# Designing a minibinder for a bacterial allene oxide cyclase barrel-like protein

The target is a bacterial allene oxide cyclase barrel-like domain-containing protein.

Target sequence: MRRFLFFTRHTFVIAYALSIAACALEEPHTLITIADARVDKAQFIDTGESGDSVGDILAFDQPLLDTQKQKIGTNSGTCIRTRVGHSFQCQWTLSLEDGSIQVAGRELDQGASGISIVGGTGKYAGITGEMESVNNNDGTFTQTLRYWLR

Starting binder sequence: MSEEELFELLVRKVEEFVEKYKDSPKFGKAAEGVQEAFDNFLNGRDYFFKLAYLEQRYPEVAPEIEEILQLMLELH

A model of the two together, with the target as the first chain:
Amino acid sequence: MRRFLFFTRHTFVIAYALSIAACALEEPHTLITIADARVDKAQFIDTGESGDSVGDILAFDQPLLDTQKQKIGTNSGTCIRTRVGHSFQCQWTLSLEDGSIQVAGRELDQGASGISIVGGTGKYAGITGEMESVNNNDGTFTQTLRYWLR
Amino acid sequence: MSEEELFELLVRKVEEFVEKYKDSPKFGKAAEGVQEAFDNFLNGRDYFFKLAYLEQRYPEVAPEIEEILQLMLELH
């Protein structure tokens, strides 16, 4: 009985260590981009009531920059206003030299938003992960992707 | 121009815009929106998206709004 309990304890420790090691072996790729709405302002499409209202549509097609402010692609998509003064529901594409990344989720009017990576093309085929979108308040958004390729 | 002089100019332009249009049937909402964007600027909130919307919604006063936006961007 004592040898069986020792074997069971060592088995749990080994299994736990292997689970931790497996997580540590697959670090995500990180891509930091800047969407620049100052160059090409978003198009606002009022639906229903005038002014900012639920159901209003944003359409945008903006430069996408690297951290050195060099253009690396475009940031294009649409949002629908779901809560005035608070949030939109969005989907957009980061179009890059060797492929694209499709993202979707809720964009907050202020601060940071957690955005899903929903697919990719070319180099990014089989992409999984998430994106943080930070509103810098000045017409730029810092979009940080953490992802895996499969 | 110094940062203090730029800020004083921004305040004057916002006040002039709001006073000019606050009682306008056509542009009263634009005046209200510019005041809100200025409050956002002072409090570290999104002023750009707010002013960009107003320029599209009220194209007749967009040049005056763009001037205000450029001052905010310069001070940012």
């Amino acid at each position: 009985m004592r040898r069986f309990l020792f074997f069971t304890r060592h088995t749990f420790v080994i299994a736990y260590a292997l689970s931790i090691a497996a997580c540590a072996l697959e670090e995500p790729h990180t891509l930091i981009t800047i969407a620049d709405a100052r160059v090409d302002k978003a198009q606002f499409i009022d639906t229903g009531e005038s002014g900012d209202s639920v159901g209003d549509i944003l359409a945008f097609d903006q430069p996408l920059l690297d951290t050195q402010k060099q253009k690396i692609g475009t940031n294009s998509g649409t949002c629908i206003r779901t809560r005035v003064g608070h949030s939109f529901q969005c989907q957009w594409t980061l179009s890059l030299e060797d492929g694209s990344i499709q993202v979707a989720g809720r964009e907050l009017d202020q601060g940071a938003s957690g955005i899903s990576i929903v697919g990719g093309t070319g180099k990014y085929a089989g992409i999984t992960g998430e994106m943080e979108s930070v509103n810098n308040n000045d017409g730029t958004f810092t979009q940080t992707l953490r992802y895996w390729l499969r | 121009m110094s940062e203090e002089e730029l800020f004083e100019l921004l305040v004057r332009k916002v006040e002039e815009f709001v006073e000019k249009y606050k009682d306008s049937p056509k542009f009263g909402k634009a005046a209200e929106g510019v005041q809100e964007a200025f409050d956002n600027f002072l409090n570290g909130r999104d002023y750009f998206f707010k002013l960009a919307y107003l320029e599209q919604r009220y194209p007749e006063v967009a040049p005056e709004i763009e001037e205000i936006l450029q001052l905010m961007l310069e001070l940012h």

Every structure and binding outcome here comes from computational prediction, and nothing has been measured.

1. The first round makes the substitution D46N in the starting design, our initial parent, and the result is a far poorer predicted binder. Binder D46 sits in a loop, where it hydrogen-bonds to target N135 and, through its backbone, to target Q110 and N137. Asparagine still rests against N137 but loses those bonds, and the backbone link from binder F48 to target N137 goes too. Since the two side chains are almost the same size, the carboxylate's charge or bonding pattern is probably what matters. D46 stays.

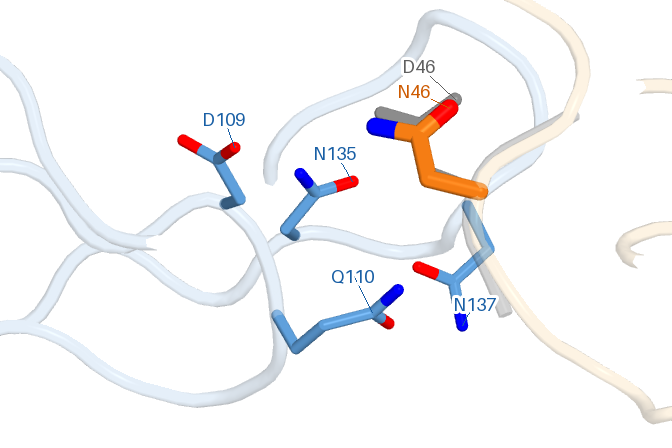
D46N beside target D109, Q110, N135 and N137, with the old side chain in gray, the new one in orange and the target's residues in blue. Only one of the repeated predictions is pictured each time, with dashes for its possible hydrogen bonds; some don't hold up in repeat predictions, and the text doesn't count them.

2. R57N is predicted to be tolerated, ranking about level with the parent. The arginine, in the binder's third helix, only grazes target S50, and asparagine is just as loosely associated with target G51. Neither seems to contribute much at this edge of the site. With no gain, the parent is unchanged.

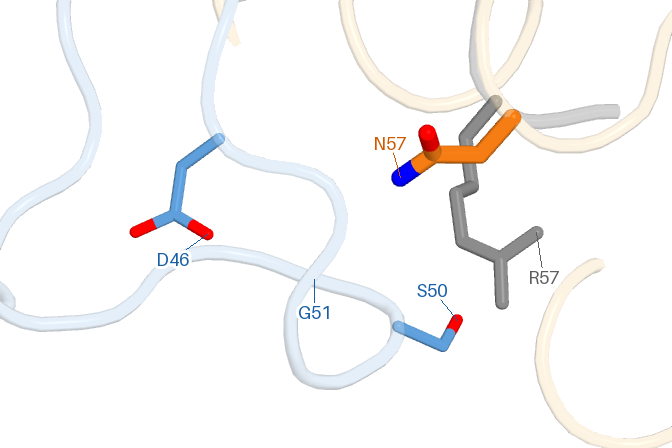
R57N with target D46, S50 and G51.

3. With E55Q, also in helix 3, predicted binding is essentially unchanged. The glutamate makes only marginal contact with target K41, while glutamine forms a hydrogen bond to it. That bond may simply offset the loss of a negative charge near the lysine. The substitution is not kept.

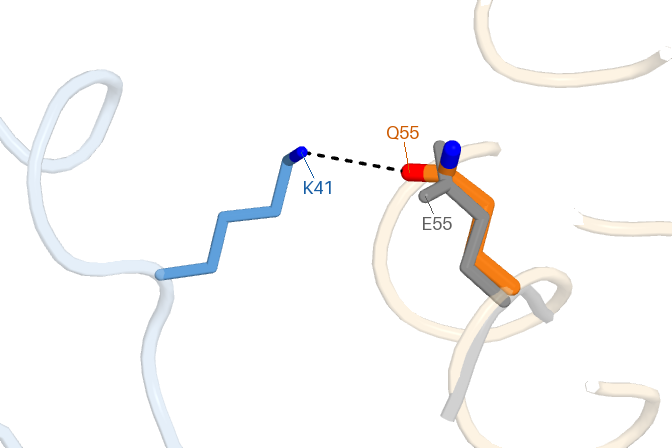
E55Q with target K41.

4. Q56E+L69F is predicted to be severely damaging. Binder Q56, in helix 3, lies against target F44 and hydrogen-bonds to its backbone, whereas glutamate hardly reaches it. In helix 4, phenylalanine at 69 turns a glancing contact with target K41 into a fuller one. Elsewhere, binder F48 loses its backbone bond to target N137, and binder L73 leaves target D138. Glutamate cannot donate a hydrogen bond as glutamine does, which could explain the drop, but the paired substitutions cannot be judged separately. Both are discarded.

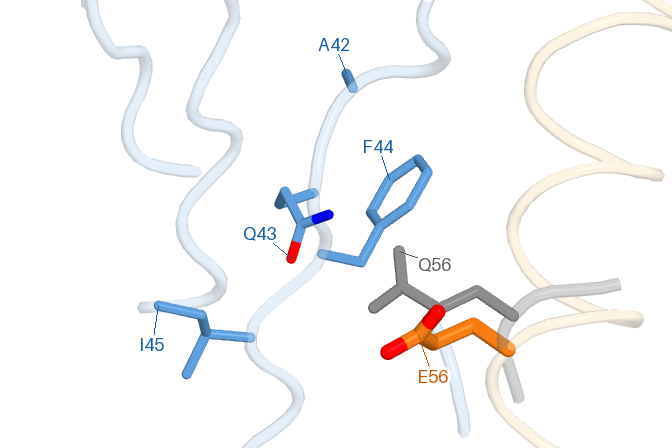
Q56E with target A42, Q43, F44 and I45.

5. E55L+L69Y gives a better predicted binder. Both original residues only brush target K41. Leucine at 55 now settles against that lysine, while tyrosine at 69 lies against target R38 and hydrogen-bonds to the backbone of target D138. Binder F49 gains contact with target D52, and binder A52 shifts from target K41 to F44. The design improves even though binder E66 loses its salt bridge to K41. Tyrosine's reach and hydroxyl plausibly suit the target's loops, though this round cannot divide the credit. The pair is carried forward as the new parent.

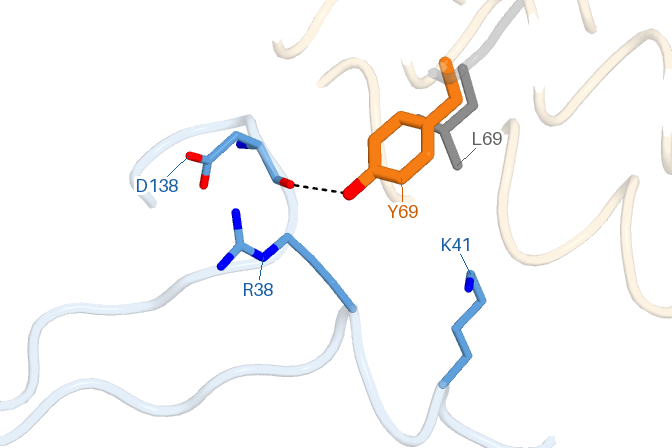
L69Y with target R38, K41 and D138.

6. The A52V variant is a poorer predicted binder than this parent. Alanine, in helix 3, sits against target F44, but valine contacts target K41 instead. Binder Q56 picks up contacts with target A42 and Q43, and the salt bridge from binder E66 to K41 returns, while binder Y69 loses target R38. The branched side chain may be too bulky for the spot, nudging the helix into a less favorable position despite the added contacts. Alanine is retained.

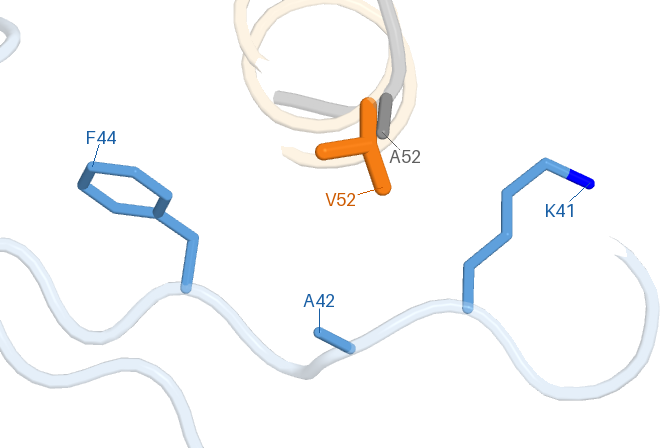
A52V with target K41, A42 and F44.

7. E66R+L73M, a pair of substitutions in helix 4, is predicted to be highly damaging. In the parent, binder E66 is at the fringe of target K41, and binder L73 rests on target D138. The variant cannot be placed reliably on the target, so there are no new contacts to interpret. Putting a positive arginine near a lysine is a plausible cause, but a role for the methionine cannot be excluded. Neither is adopted.

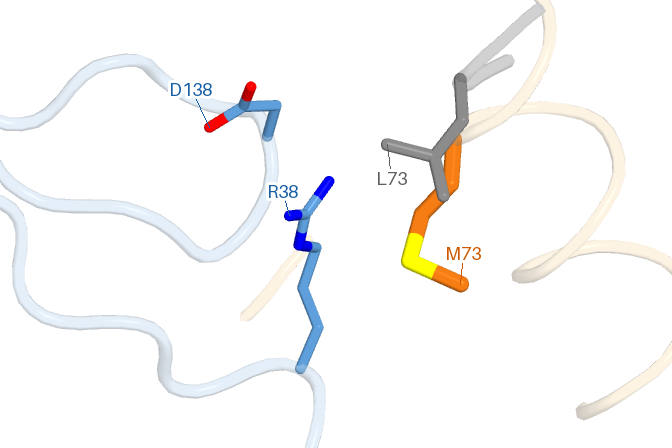
L73M with target R38 and D138.

8. D46A produces a much poorer predicted binder. The parent's aspartate nestles against target N135 and N137, with hydrogen bonds to both and to target Q110. With alanine, the prediction no longer settles on a trustworthy binding position. Taken with D46N, this suggests that the carboxylate organizes the binder loop, even though some of its bonds run through the backbone. The parent stands.

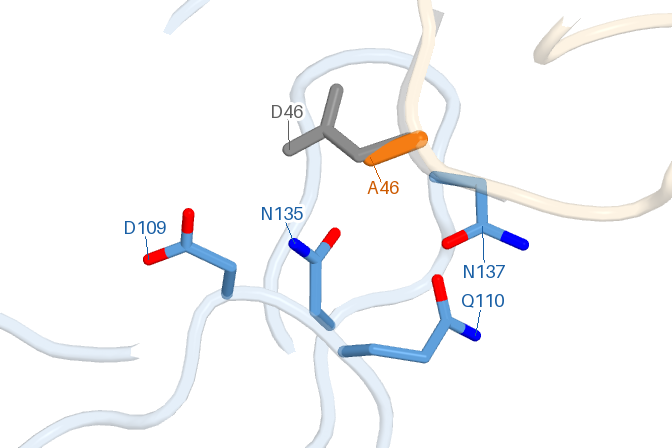
D46A, with the variant laid onto the earlier design's pose, beside target D109, Q110, N135 and N137.

9. F48Y is predicted to be advantageous. Binder F48, near the start of helix 3, lies among target A37, R38, K41, D138 and G139, with a backbone-to-backbone hydrogen bond to N137. Tyrosine keeps all of this except the R38 contact and adds hydrogen bonds to the backbone of target A37 and A42. The hydroxyl probably satisfies backbone groups that phenylalanine cannot. Around it, binder F49 trades target D52 and F88 for F141, binder Y69 moves from target R38 to K41, and binder E66 regains its salt bridge. This variant becomes the parent.

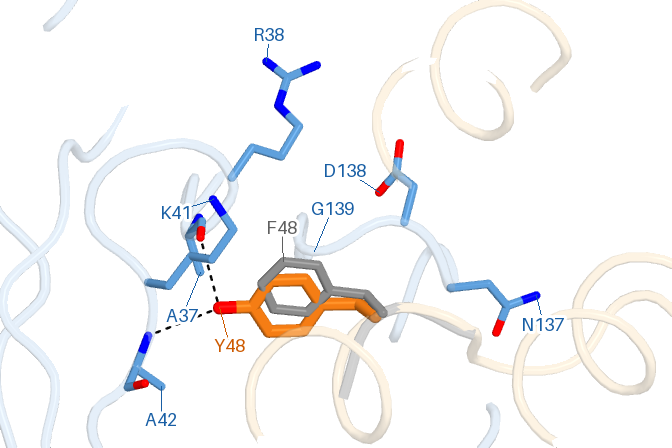
F48Y with target A37, R38, K41, A42, N137, D138 and G139.

10. L55Q makes no real difference to predicted binding. Leucine lies along target K41, while glutamine scarcely meets it. Position 55 has now proved indifferent to glutamine in place of either glutamate or leucine. This hints that Y69 supplied more of the gain in round 5, although the parent has changed since then. Leucine remains.

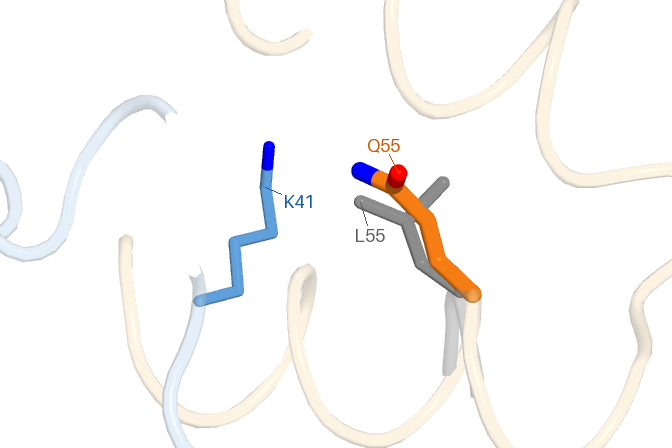
L55Q with target K41.

11. F49I is predicted to be tolerated, with no net benefit. Binder F49, in helix 3, meets a hydrophobic patch formed by target F44, L58 and F141 on the strands. Isoleucine holds on to F44 and L58 but loses F141, and binder Y53 loses its hydrogen bond to target D46. A sizeable nonpolar side chain appears to be enough here, with or without a ring. The parent keeps its phenylalanine.

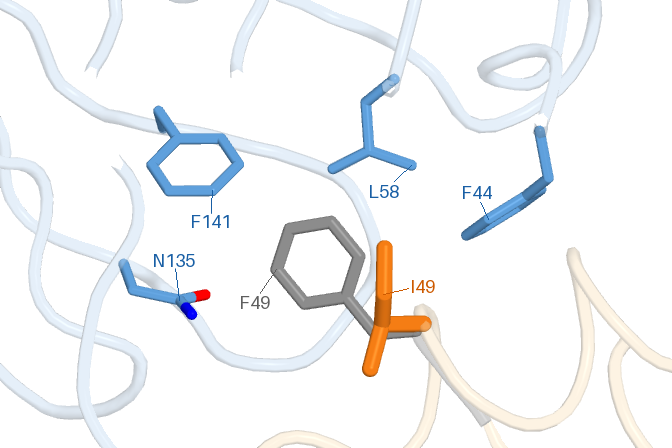
F49I with target F44, L58, N135 and F141.

12. For G44L, the predicted damage is large. Binder G44 lies in the loop before helix 3 and uses its backbone to hydrogen-bond to target N137. The leucine variant has no dependable modelled position on the target. Glycine can adopt backbone angles that are difficult for other residues and takes up very little room, so leucine may distort the loop or crowd its partner. Glycine stays.

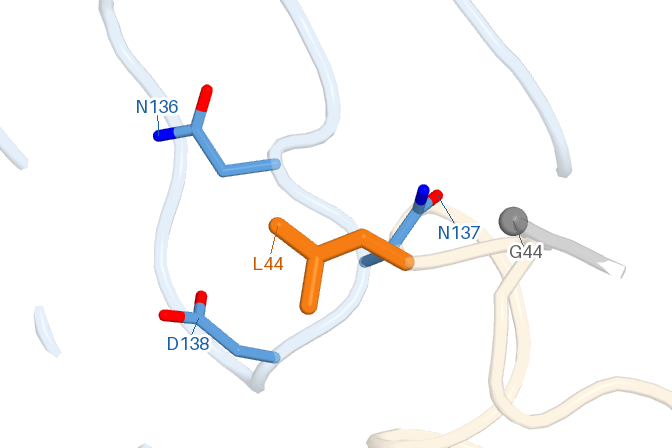
G44L, with the variant laid onto the earlier design's pose, beside target N136, N137 and D138.

13. Y48G leaves a far poorer predicted binder. Glycine preserves the backbone bond to target N137 but gives up the tyrosine's hydrogen bonds to target A37 and A42 and its contacts with K41, D138 and G139. Binder F49 slips from target F141 to F88, binder A52 loses target F44, and binder Y53 loses its bond to target D46, while binder Q56 gains target Q43. The ring probably anchors the helix between the target's loops, and glycine may also weaken the helix itself. Y48 is kept.

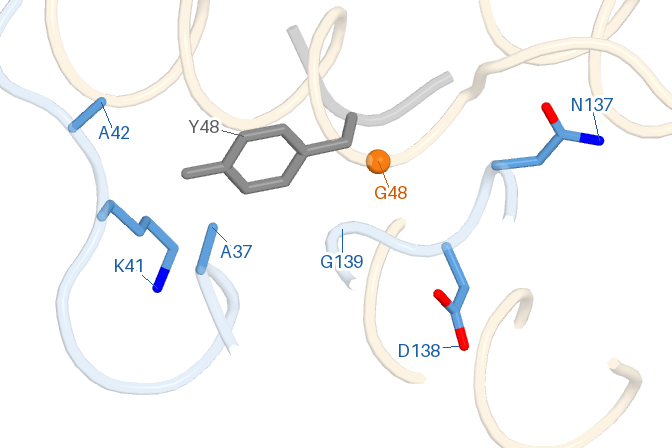
Y48G with target A37, K41, A42, N137, D138 and G139.

14. The combination D46Y+Y47H is predicted to be very damaging. In the parent, binder D46 hydrogen-bonds to target N135 and N137, while binder Y47, at the start of helix 3, lies against target N137 and D138 and shares a backbone bond with N137. No reliable arrangement emerges for the variant. Losing the aspartate could account for this, given rounds 1 and 8, but the histidine's effect is not isolated. The parent is left as it is.

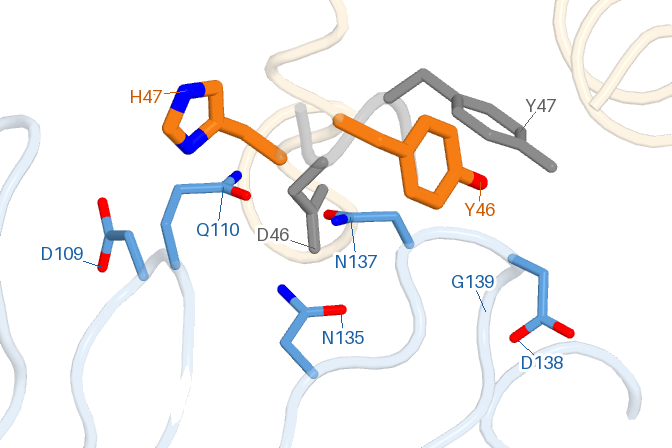
D46Y+Y47H with target D109, Q110, N135, N137, D138 and G139.

15. Y47F is predicted to be neutral. Phenylalanine reproduces the tyrosine's contacts with target N137 and D138, including the backbone bond to N137. The hydroxyl therefore seems dispensable at 47, unlike at 48, where it has hydrogen-bonding partners on the target. The substitution is not carried forward.

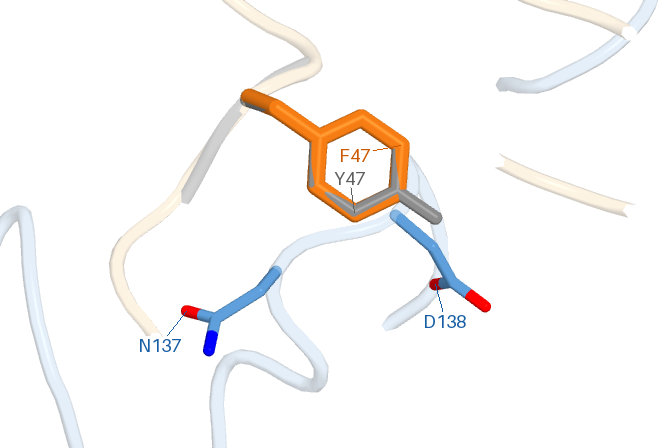
Y47F with target N137 and D138.

16. R45K yields about as good a predicted binder as the parent. In the binder's loop, arginine and lysine both lean against target Q110. Each is long and positively charged, and the contact apparently needs nothing specific to arginine's tip. R45 stays in place.

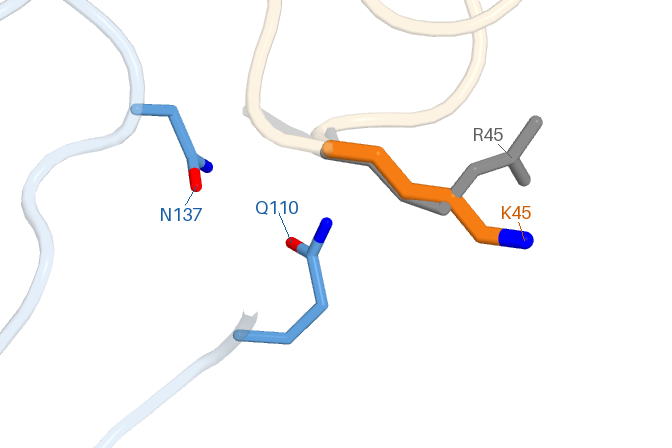
R45K with target Q110 and N137.

17. L73N is predicted to be tolerated, without improving on the parent. Leucine, in helix 4, rests against target R38 and D138, whereas asparagine only skims them. These contacts seem to add little. That makes E66R the likelier source of the drop in round 7, though methionine at 73 is never tested alone. Leucine is retained.

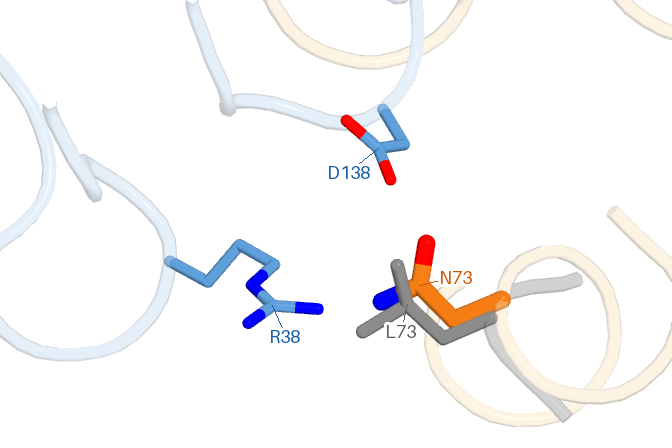
L73N with target R38 and D138.

The best design overall is the parent from round 9, which carries F48Y+E55L+L69Y. It is a far better predicted binder than the starting design, and its interface is modelled with confidence.

Final binder sequence: MSEEELFELLVRKVEEFVEKYKDSPKFGKAAEGVQEAFDNFLNGRDYYFKLAYLLQRYPEVAPEIEEIYQLMLELH

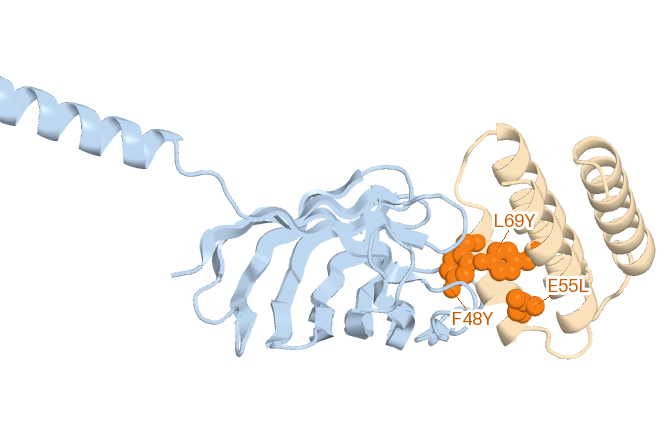
The final complex, with the target in pale blue, the binder in pale orange and the side chains that differ from the start as orange spheres.

The predictions favor a binder that fits closely against the target's N135 to G139 stretch, with hydrogen bonds centered on N137. On the binder, that means glycine at 44 and aspartate at 46, followed by a tyrosine or phenylalanine at 47. Position 48 does best with tyrosine, whose ring sits between the target's loops while its hydroxyl reaches the backbone of target A37 and A42. Tyrosine also looks useful at binder position 69, where it bonds to the backbone of target D138, though its gain comes paired with E55L.

Around target F44, the predictions favor a sizeable hydrophobic residue at binder position 49 and a small alanine at 52. Binder Q56, which bonds to that residue's backbone, is worth preserving, as is the neighboring contact from binder Y53, although Y53 is never varied. Binder positions 45, 55, 57 and 73 each accept at least one alternative with little predicted effect.

The changes to avoid in the binder are replacing D46, even with asparagine, adding bulk at 44 or 52, and stripping the ring from 48. Glutamate at 56 and arginine at 66 are also suspect, though each is seen only alongside another substitution. Both predicted gains include a tyrosine that reaches the backbone of a target loop, whereas a new bond to target K41 is not enough by itself.